Side-chain edits to an antibody Fv modelled against a DUF2007 domain

A glutamate stands out at this site, a charged residue on a helix otherwise lined with methionine, isoleucine and leucine. The target was a DUF2007 domain-containing protein from a Candidatus Nealsonbacteria bacterium. All structures and outcomes here were a model's predictions, and none was measured experimentally.

Target sequence: MKSKDYILLITISEAEARMIQELLKKQEIPSELHPSPMADVLAGQAVHGNLLYQVRVPKESLEKAKKLLNLNEPSK

Starting Fv: VH: EVQLVQSGAEVKEPGSSVKVSCKASGGHFVVYIISWVRQAPGQGLEWMGVIWAMSGITNYAQKFQGRVTITADESTTTVYMELSSLRSDDTALYYCARLRQYFESEDELSVALAPWGQGTLVTVSS VL: AIRMTQSPSSLSASVGDRVTITCRASQSIGSYLNWYQQKPGKAPKVLIYGASNLQSGVPSRFSGSGSGTDFTLTISRLQPEDFATYYCQQAYSSEYSFGGGTKVEIK

The predicted pose of the binder on its target:
Amino acid sequence: MKSKDYILLITISEAEARMIQELLKKQEIPSELHPSPMADVLAGQAVHGNLLYQVRVPKESLEKAKKLLNLNEPSK
Amino acid sequence: EVQLVQSGAEVKEPGSSVKVSCKASGGHFVVYIISWVRQAPGQGLEWMGVIWAMSGITNYAQKFQGRVTITADESTTTVYMELSSLRSDDTALYYCARLRQYFESEDELSVALAPWGQGTLVTVSS
Amino acid sequence: AIRMTQSPSSLSASVGDRVTITCRASQSIGSYLNWYQQKPGKAPKVLIYGASNLQSGVPSRFSGSGSGTDFTLTISRLQPEDFATYYCQQAYSSEYSFGGGTKVEIK
């Protein structure tokens, strides 16, 4: 298994990212956390100096993970 | 599908406080980053602040610092905005909105406010 | 906070016209600029994110351009349903801000 087959699901703070990993694990979806340098684009995080993390999942799991977290827009 | 449903209209006296609720449904509360935006009658949009719902991290616009408090309750999947020391120019429609993330590439993140709640009219009597 | 200056504040145009709305930031914001449409009595909805990316479900007659401080929203062939107020919004700093809005009226 190689990390480059993992793609971005969401960027979020460490605490939320770890909670998301637990949710994904319960659905047998593996995940990785990678630090993100993009804190400035998410309001509030740069003020507190908090680090953001990318939650990454296997490509084949992306749609299931998005559905679990309700990150997809509804289809018309 | 994420939906944001807000509490009903309020009429308040000057000097009092108002607390508006925003109930989120769909998905998991852990992913909710919720902003509050208000719109005075016939006026434009004014960003008030944001909460990261699970961690409780907040940031407020300087104009509202000291008067606004944004909180979240995971058990009811509800975010609240409280504005204190109300005055007549606080009469406005108050919206909650989720911060949505867009990834154009692995390292390019864009964000925008979607979806929005239906709005809550707060009228401060003179 | 970053000041967003939007022009014009209002305009009237005929169906089929090309409409251009501009937004200027008081400092560089890269491409972290969104455009929203708001119809009377409704919440705003996102049209364009990241200066030039069209939100899913938004008609292709809408387009955005610009980076740095100067941004443009264009409606290539104005339709009757495009009667609305349009807002730009920077998402660059920790304190977001909106432009003053442009009310588009159909002649």

Numbering is sequential along each chain. Binder residues are marked VH or VL, and unmarked residues belong to the target.

Trial 1 made VH Thr58Asn in CDR-H2, where the threonine had no consistent target contact. The edit was predicted to be neutral and was dropped. The asparagine made no lasting contact either.

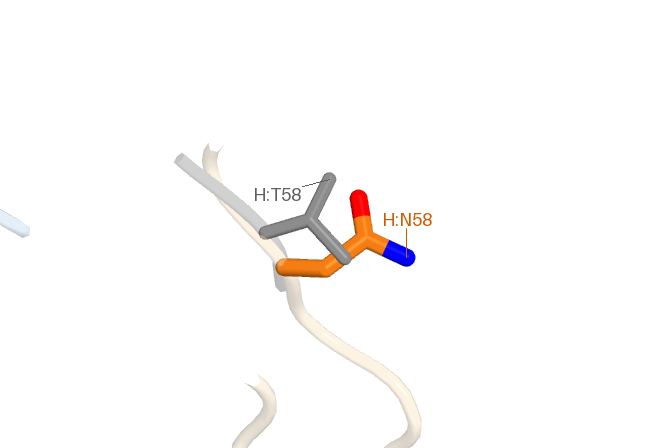
VH Thr58Asn, with no target residue near enough to draw; in close-ups the old side chain is gray, the new one orange and target residues blue. Each close-up shows one of several predicted models, with close polar atoms joined by dashes; the text follows the consensus of the predictions, so the two can differ.

Trial 2 combined VH Trp52Phe + VH Arg100Ile. The CDR-H2 tryptophan had touched Ile12, Ser13, Leu42, Gln45 and Leu52 and hydrogen-bonded to the Ala43 backbone, while the CDR-H3 arginine formed a salt bridge with Glu73. The pair ranked higher and became the best design so far. The phenylalanine retained most of those neighbours and added Glu16, the isoleucine met Pro74, and VH Val31 and VH Ile33 gained Ile20 and Ile12. A smaller ring may have let CDR-H1 settle against this hydrophobic surface, although neither edit was isolated.

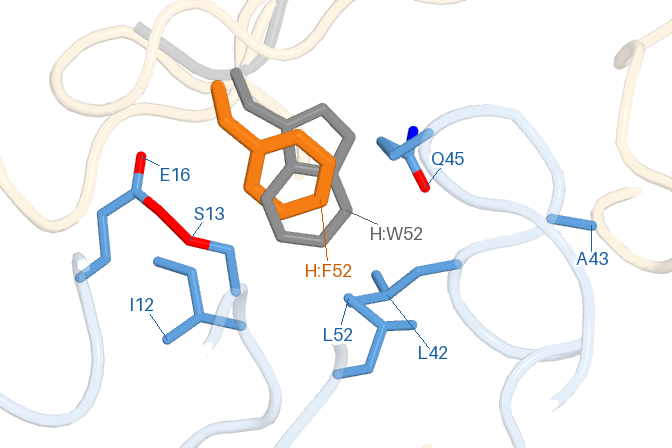
VH Trp52Phe with Ile12, Glu16, Leu42, Ala43 and Leu52.

Trial 3 introduced VH Phe103Leu + VH Glu106Asp + VL Ser94Gly. In CDR-H3, the phenylalanine had lain against Leu9, Lys66 and Leu71, and the glutamate made a backbone hydrogen bond to Arg56; the CDR-L3 serine only grazed residues 43 to 45. The ranking hardly moved, and the edits were set aside. The leucine met Leu8 and Leu9, the glycine remained peripheral, and the aspartate bonded to Gln54 and formed a salt bridge with Arg56, without evident net benefit.

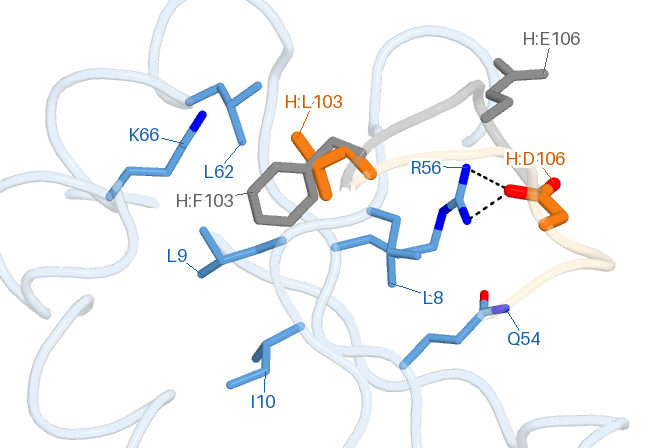
VH Phe103Leu + VH Glu106Asp with Leu8, Leu9, Gln54, Arg56 and Lys66.

Trial 4 made VH Gln101Ala in CDR-H3. The glutamine had rested against Thr11 and hydrogen-bonded to its backbone. By the model, this variant was far less likely to bind, and it was discarded. The complex could no longer be placed with confidence. Alanine has no amide to pair with a strand's backbone, so the glutamine probably anchored the loop.

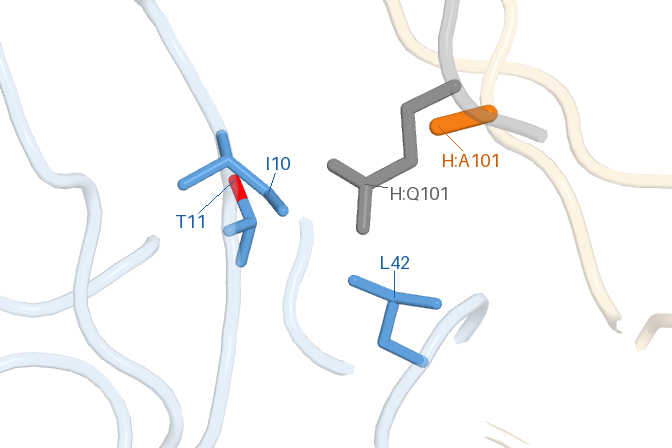
VH Gln101Ala with Ile10, Thr11 and Leu42.

Trial 5 tested VH Glu108Tyr, at a CDR-H3 position that only brushed Met38. It was expected neither to help nor to hurt and was not kept. The tyrosine merely skimmed Leu8, apparently finding no surface to bury its ring against.

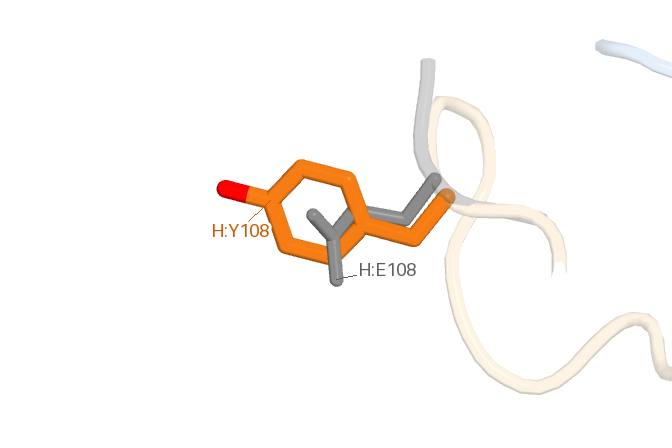
VH Glu108Tyr, with no target residue within drawing range.

Trial 6 paired VH Leu99Ile + VL Tyr96Phe. The CDR-H3 leucine had lightly touched Leu42 and Gln45, and the CDR-L3 tyrosine contacted Gly44 and hydrogen-bonded to the Val41 backbone. The design ranked about level and was not adopted. The isoleucine grazed Ala43, while the phenylalanine lay against it and lost the hydrogen bond, suggesting that the hydroxyl was dispensable.

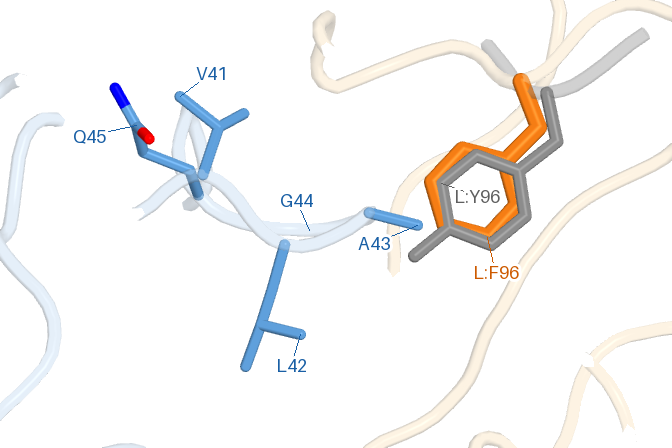
VL Tyr96Phe with Val41, Ala43 and Gly44.

Trial 7 brought together VH Leu99Ile + VH Ile100Tyr + VL Ser56Lys. The leucine had grazed Leu42 and Gln45, the isoleucine rested on Pro74, and the CDR-L2 serine scarcely reached Glu73. The combination was predicted to be beneficial and became the best design so far. VH Ile99 stayed marginal, but the tyrosine extended along Leu71 to Pro74, hydrogen-bonding to the backbones of Leu71 and Glu73. The lysine touched Glu73 and Ser75, with a backbone hydrogen bond to the former, and VL Gln55 bonded to the Pro74 backbone. A ring bearing a hydroxyl plausibly suited this C-terminal loop, though the edits' shares were not separated.

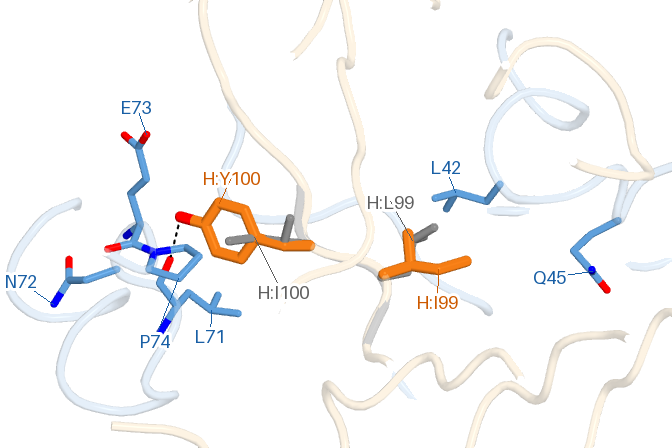
VH Ile100Tyr + VH Leu99Ile with Leu42 and Leu71 to Pro74.

Trial 8 made VH Gln101Ala + VH Tyr102Phe + VL Tyr92Phe. The glutamine had bonded to the Thr11 backbone and touched Leu42, the CDR-H3 tyrosine lay against Glu73, and the CDR-L3 tyrosine brushed Asp40 and Val41. This design ranked far lower and was dropped. The alanine lost steady contact, whereas both phenylalanines behaved much like the tyrosines. Given trial 4, removing the glutamine was the likeliest cause.

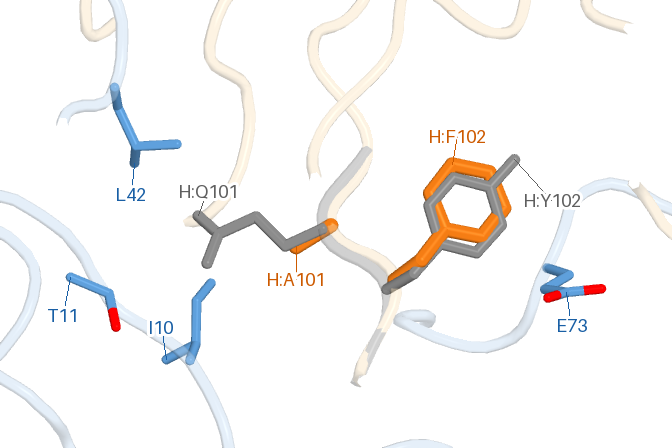
VH Gln101Ala + VH Tyr102Phe with Thr11, Leu42 and Glu73.

Trial 9 joined VH Val30Ile + VH Ile57Thr. The CDR-H1 valine had sat against Glu16, Met19 and Ile20, and the CDR-H2 isoleucine against Asn50. The pair was expected to hurt and was not retained. VH Ile30 added Leu23, the threonine exchanged Asn50 for Val47, and VH Phe52 lost Leu52. This trial alone could not show which edit was responsible.

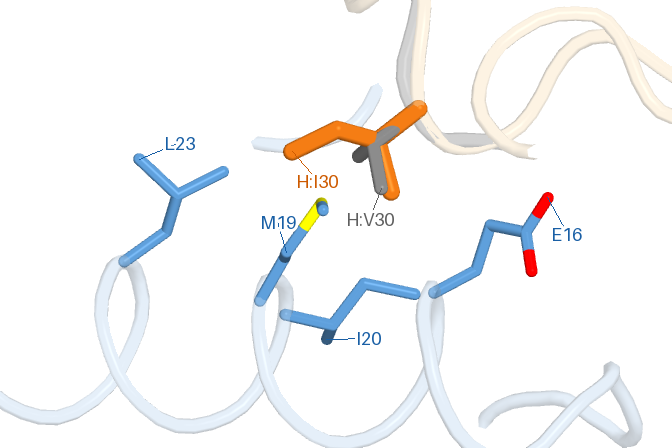
VH Val30Ile with Glu16, Met19, Ile20 and Leu23.

Trial 10 tested VH Ile57Arg + VL Tyr96Trp. The isoleucine had contacted Asn50, while the tyrosine touched Ala43 and bonded to the Val41 backbone. The model judged the result much less likely to bind, and it was discarded. The arginine only skimmed Ser13, Gln45 and Ala46, and the tryptophan held no stable contact. Either bulkier side chain may have fitted poorly.

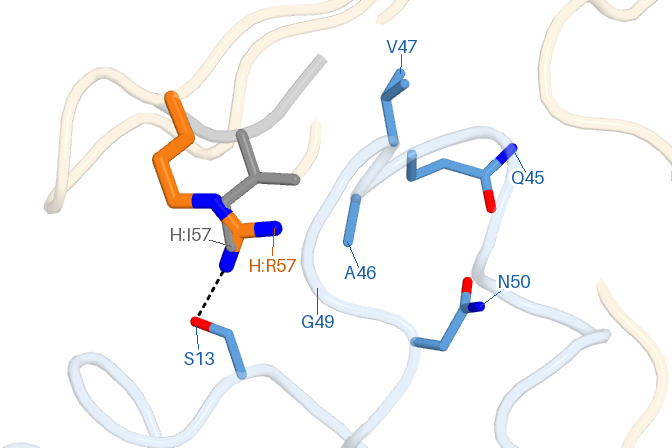
VH Ile57Arg with Ser13, Gln45, Ala46 and Asn50.

Trial 11 combined VH Ser55Asn + VH Ile57His in CDR-H2. The serine had hydrogen-bonded to Glu16 through both backbone and side chain, and the isoleucine leaned on Asn50. Together they were predicted to be deleterious and were set aside. The asparagine preserved the Glu16 bonds and the histidine bonded to Asn50, but VH Ile33 and VH Phe52 both lost Ile12. The edits may have disturbed the neighbouring hydrophobic packing.

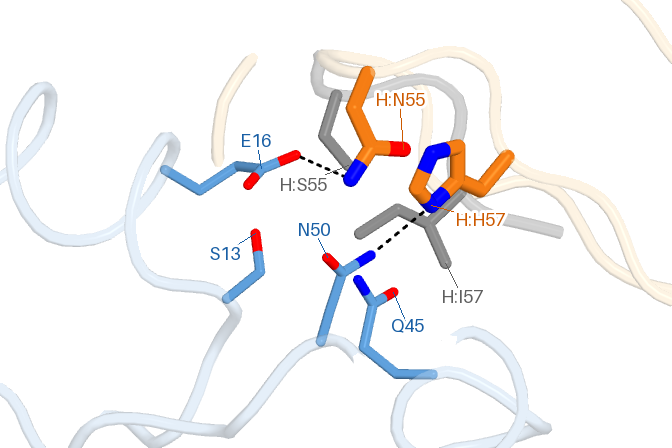
VH Ser55Asn + VH Ile57His with Ser13, Glu16, Gln45 and Asn50.

Trial 12 made VH Ile57Thr alone, replacing the side chain that lay against Asn50. It ranked lower and was not kept. The threonine again met Val47 instead, so this edit could have accounted for the decline in trial 9. All three replacements here were more polar than isoleucine, suggesting a preference for nonpolar contact, though only threonine was isolated.

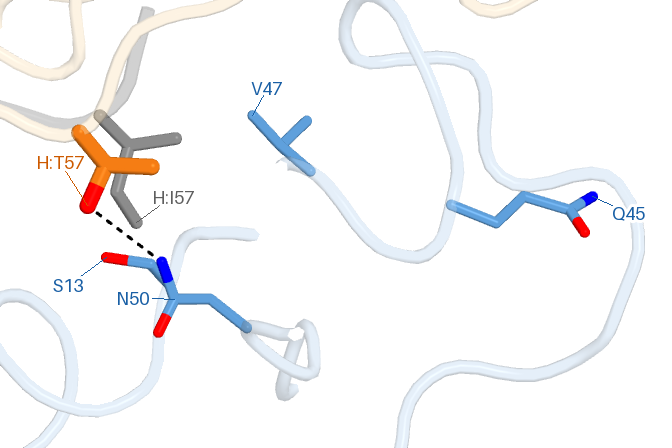
VH Ile57Thr with Val47 and Asn50.

Trial 13 paired VH Ile33Leu + VL Lys56Met. The CDR-H1 isoleucine had touched Ile12 and Leu42, and the lysine Glu73 and Ser75. The predicted effect was neutral, so neither was adopted. The leucine kept both partners, and the methionine kept Glu73 and its backbone hydrogen bond, implying that the positive charge mattered little.

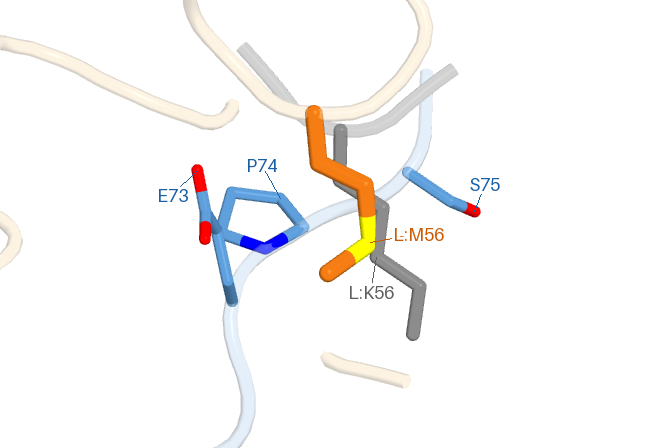
VL Lys56Met with Glu73, Pro74 and Ser75.

Trial 14 introduced VL Gln55Ile + VL Ser93Asp. The CDR-L2 glutamine had bonded to the Pro74 backbone, and the CDR-L3 serine grazed Asp40 and Ala43. The design was about as likely to bind, by the model, and was passed over. The aspartate stayed marginal, the isoleucine lost contact, and VL Lys56 released Glu73. CDR-L2 therefore seemed to carry little of the interface.

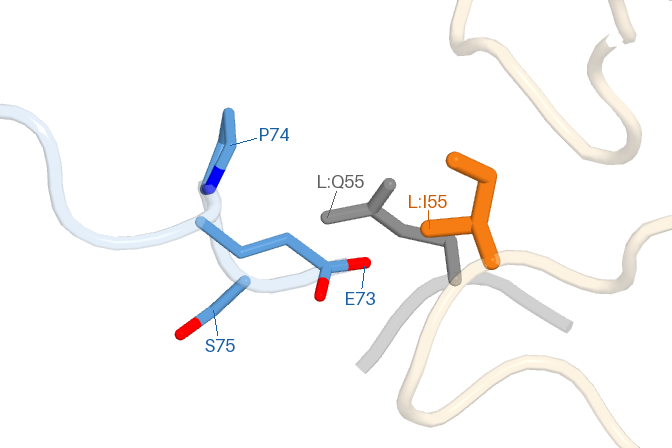
VL Gln55Ile with Glu73, Pro74 and Ser75.

Trial 15 made VL Ser93Val, replacing the serine that brushed Asp40 and Ala43. It was expected to help and became the best design so far. The valine settled against Asp40, VL Ser94 formed a backbone-to-backbone hydrogen bond with that residue, and VH Val111 gained Val41, while several VH contacts with Ala43 were rearranged. A branched, nonpolar side chain may have steadied CDR-L3 here in a way that serine and aspartate did not.

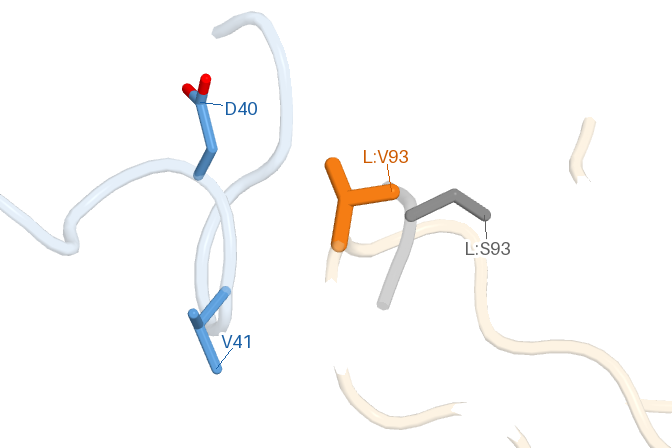
VL Ser93Val with Asp40 and Val41.

The overall best design carried VH Trp52Phe + VH Leu99Ile + VH Arg100Tyr + VL Ser56Lys + VL Ser93Val. It ranked far higher than the start, although its predicted interface was only moderately confident.

Final Fv: VH: EVQLVQSGAEVKEPGSSVKVSCKASGGHFVVYIISWVRQAPGQGLEWMGVIFAMSGITNYAQKFQGRVTITADESTTTVYMELSSLRSDDTALYYCARIYQYFESEDELSVALAPWGQGTLVTVSS VL: AIRMTQSPSSLSASVGDRVTITCRASQSIGSYLNWYQQKPGKAPKVLIYGASNLQKGVPSRFSGSGSGTDFTLTISRLQPEDFATYYCQQAYVSEYSFGGGTKVEIK

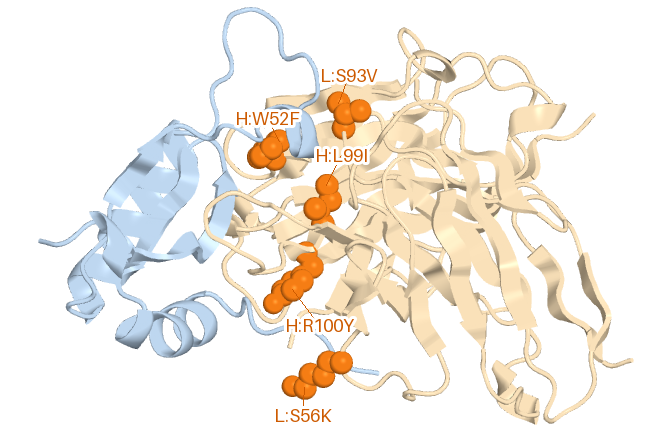
The final complex, with the target pale blue, the binder pale orange and side chains that differ from the start as orange spheres.

The predictions favored a binder that paired with the target's backbone around a hydrophobic centre. The clearest requirement was glutamine at VH 101, bonded to Thr11. Isoleucine at VH 57 beside Asn50 and valine at VL 93 against Asp40 were also supported by single edits. Combined edits favored phenylalanine at VH 52, over Ile12 and Leu42, and tyrosine at VH 100, along Leu71 to Pro74. Aliphatic residues at VH 30, 31 and 33 covered the adjoining hydrophobic surface, while VH Ser55 supplied hydrogen bonds to Glu16. The predictions argued against shortening VH 101 to alanine, against polar or charged residues at VH 57 and, less certainly, against tryptophan at VL 96. Salt bridges to Glu73 or Arg56 brought no evident advantage.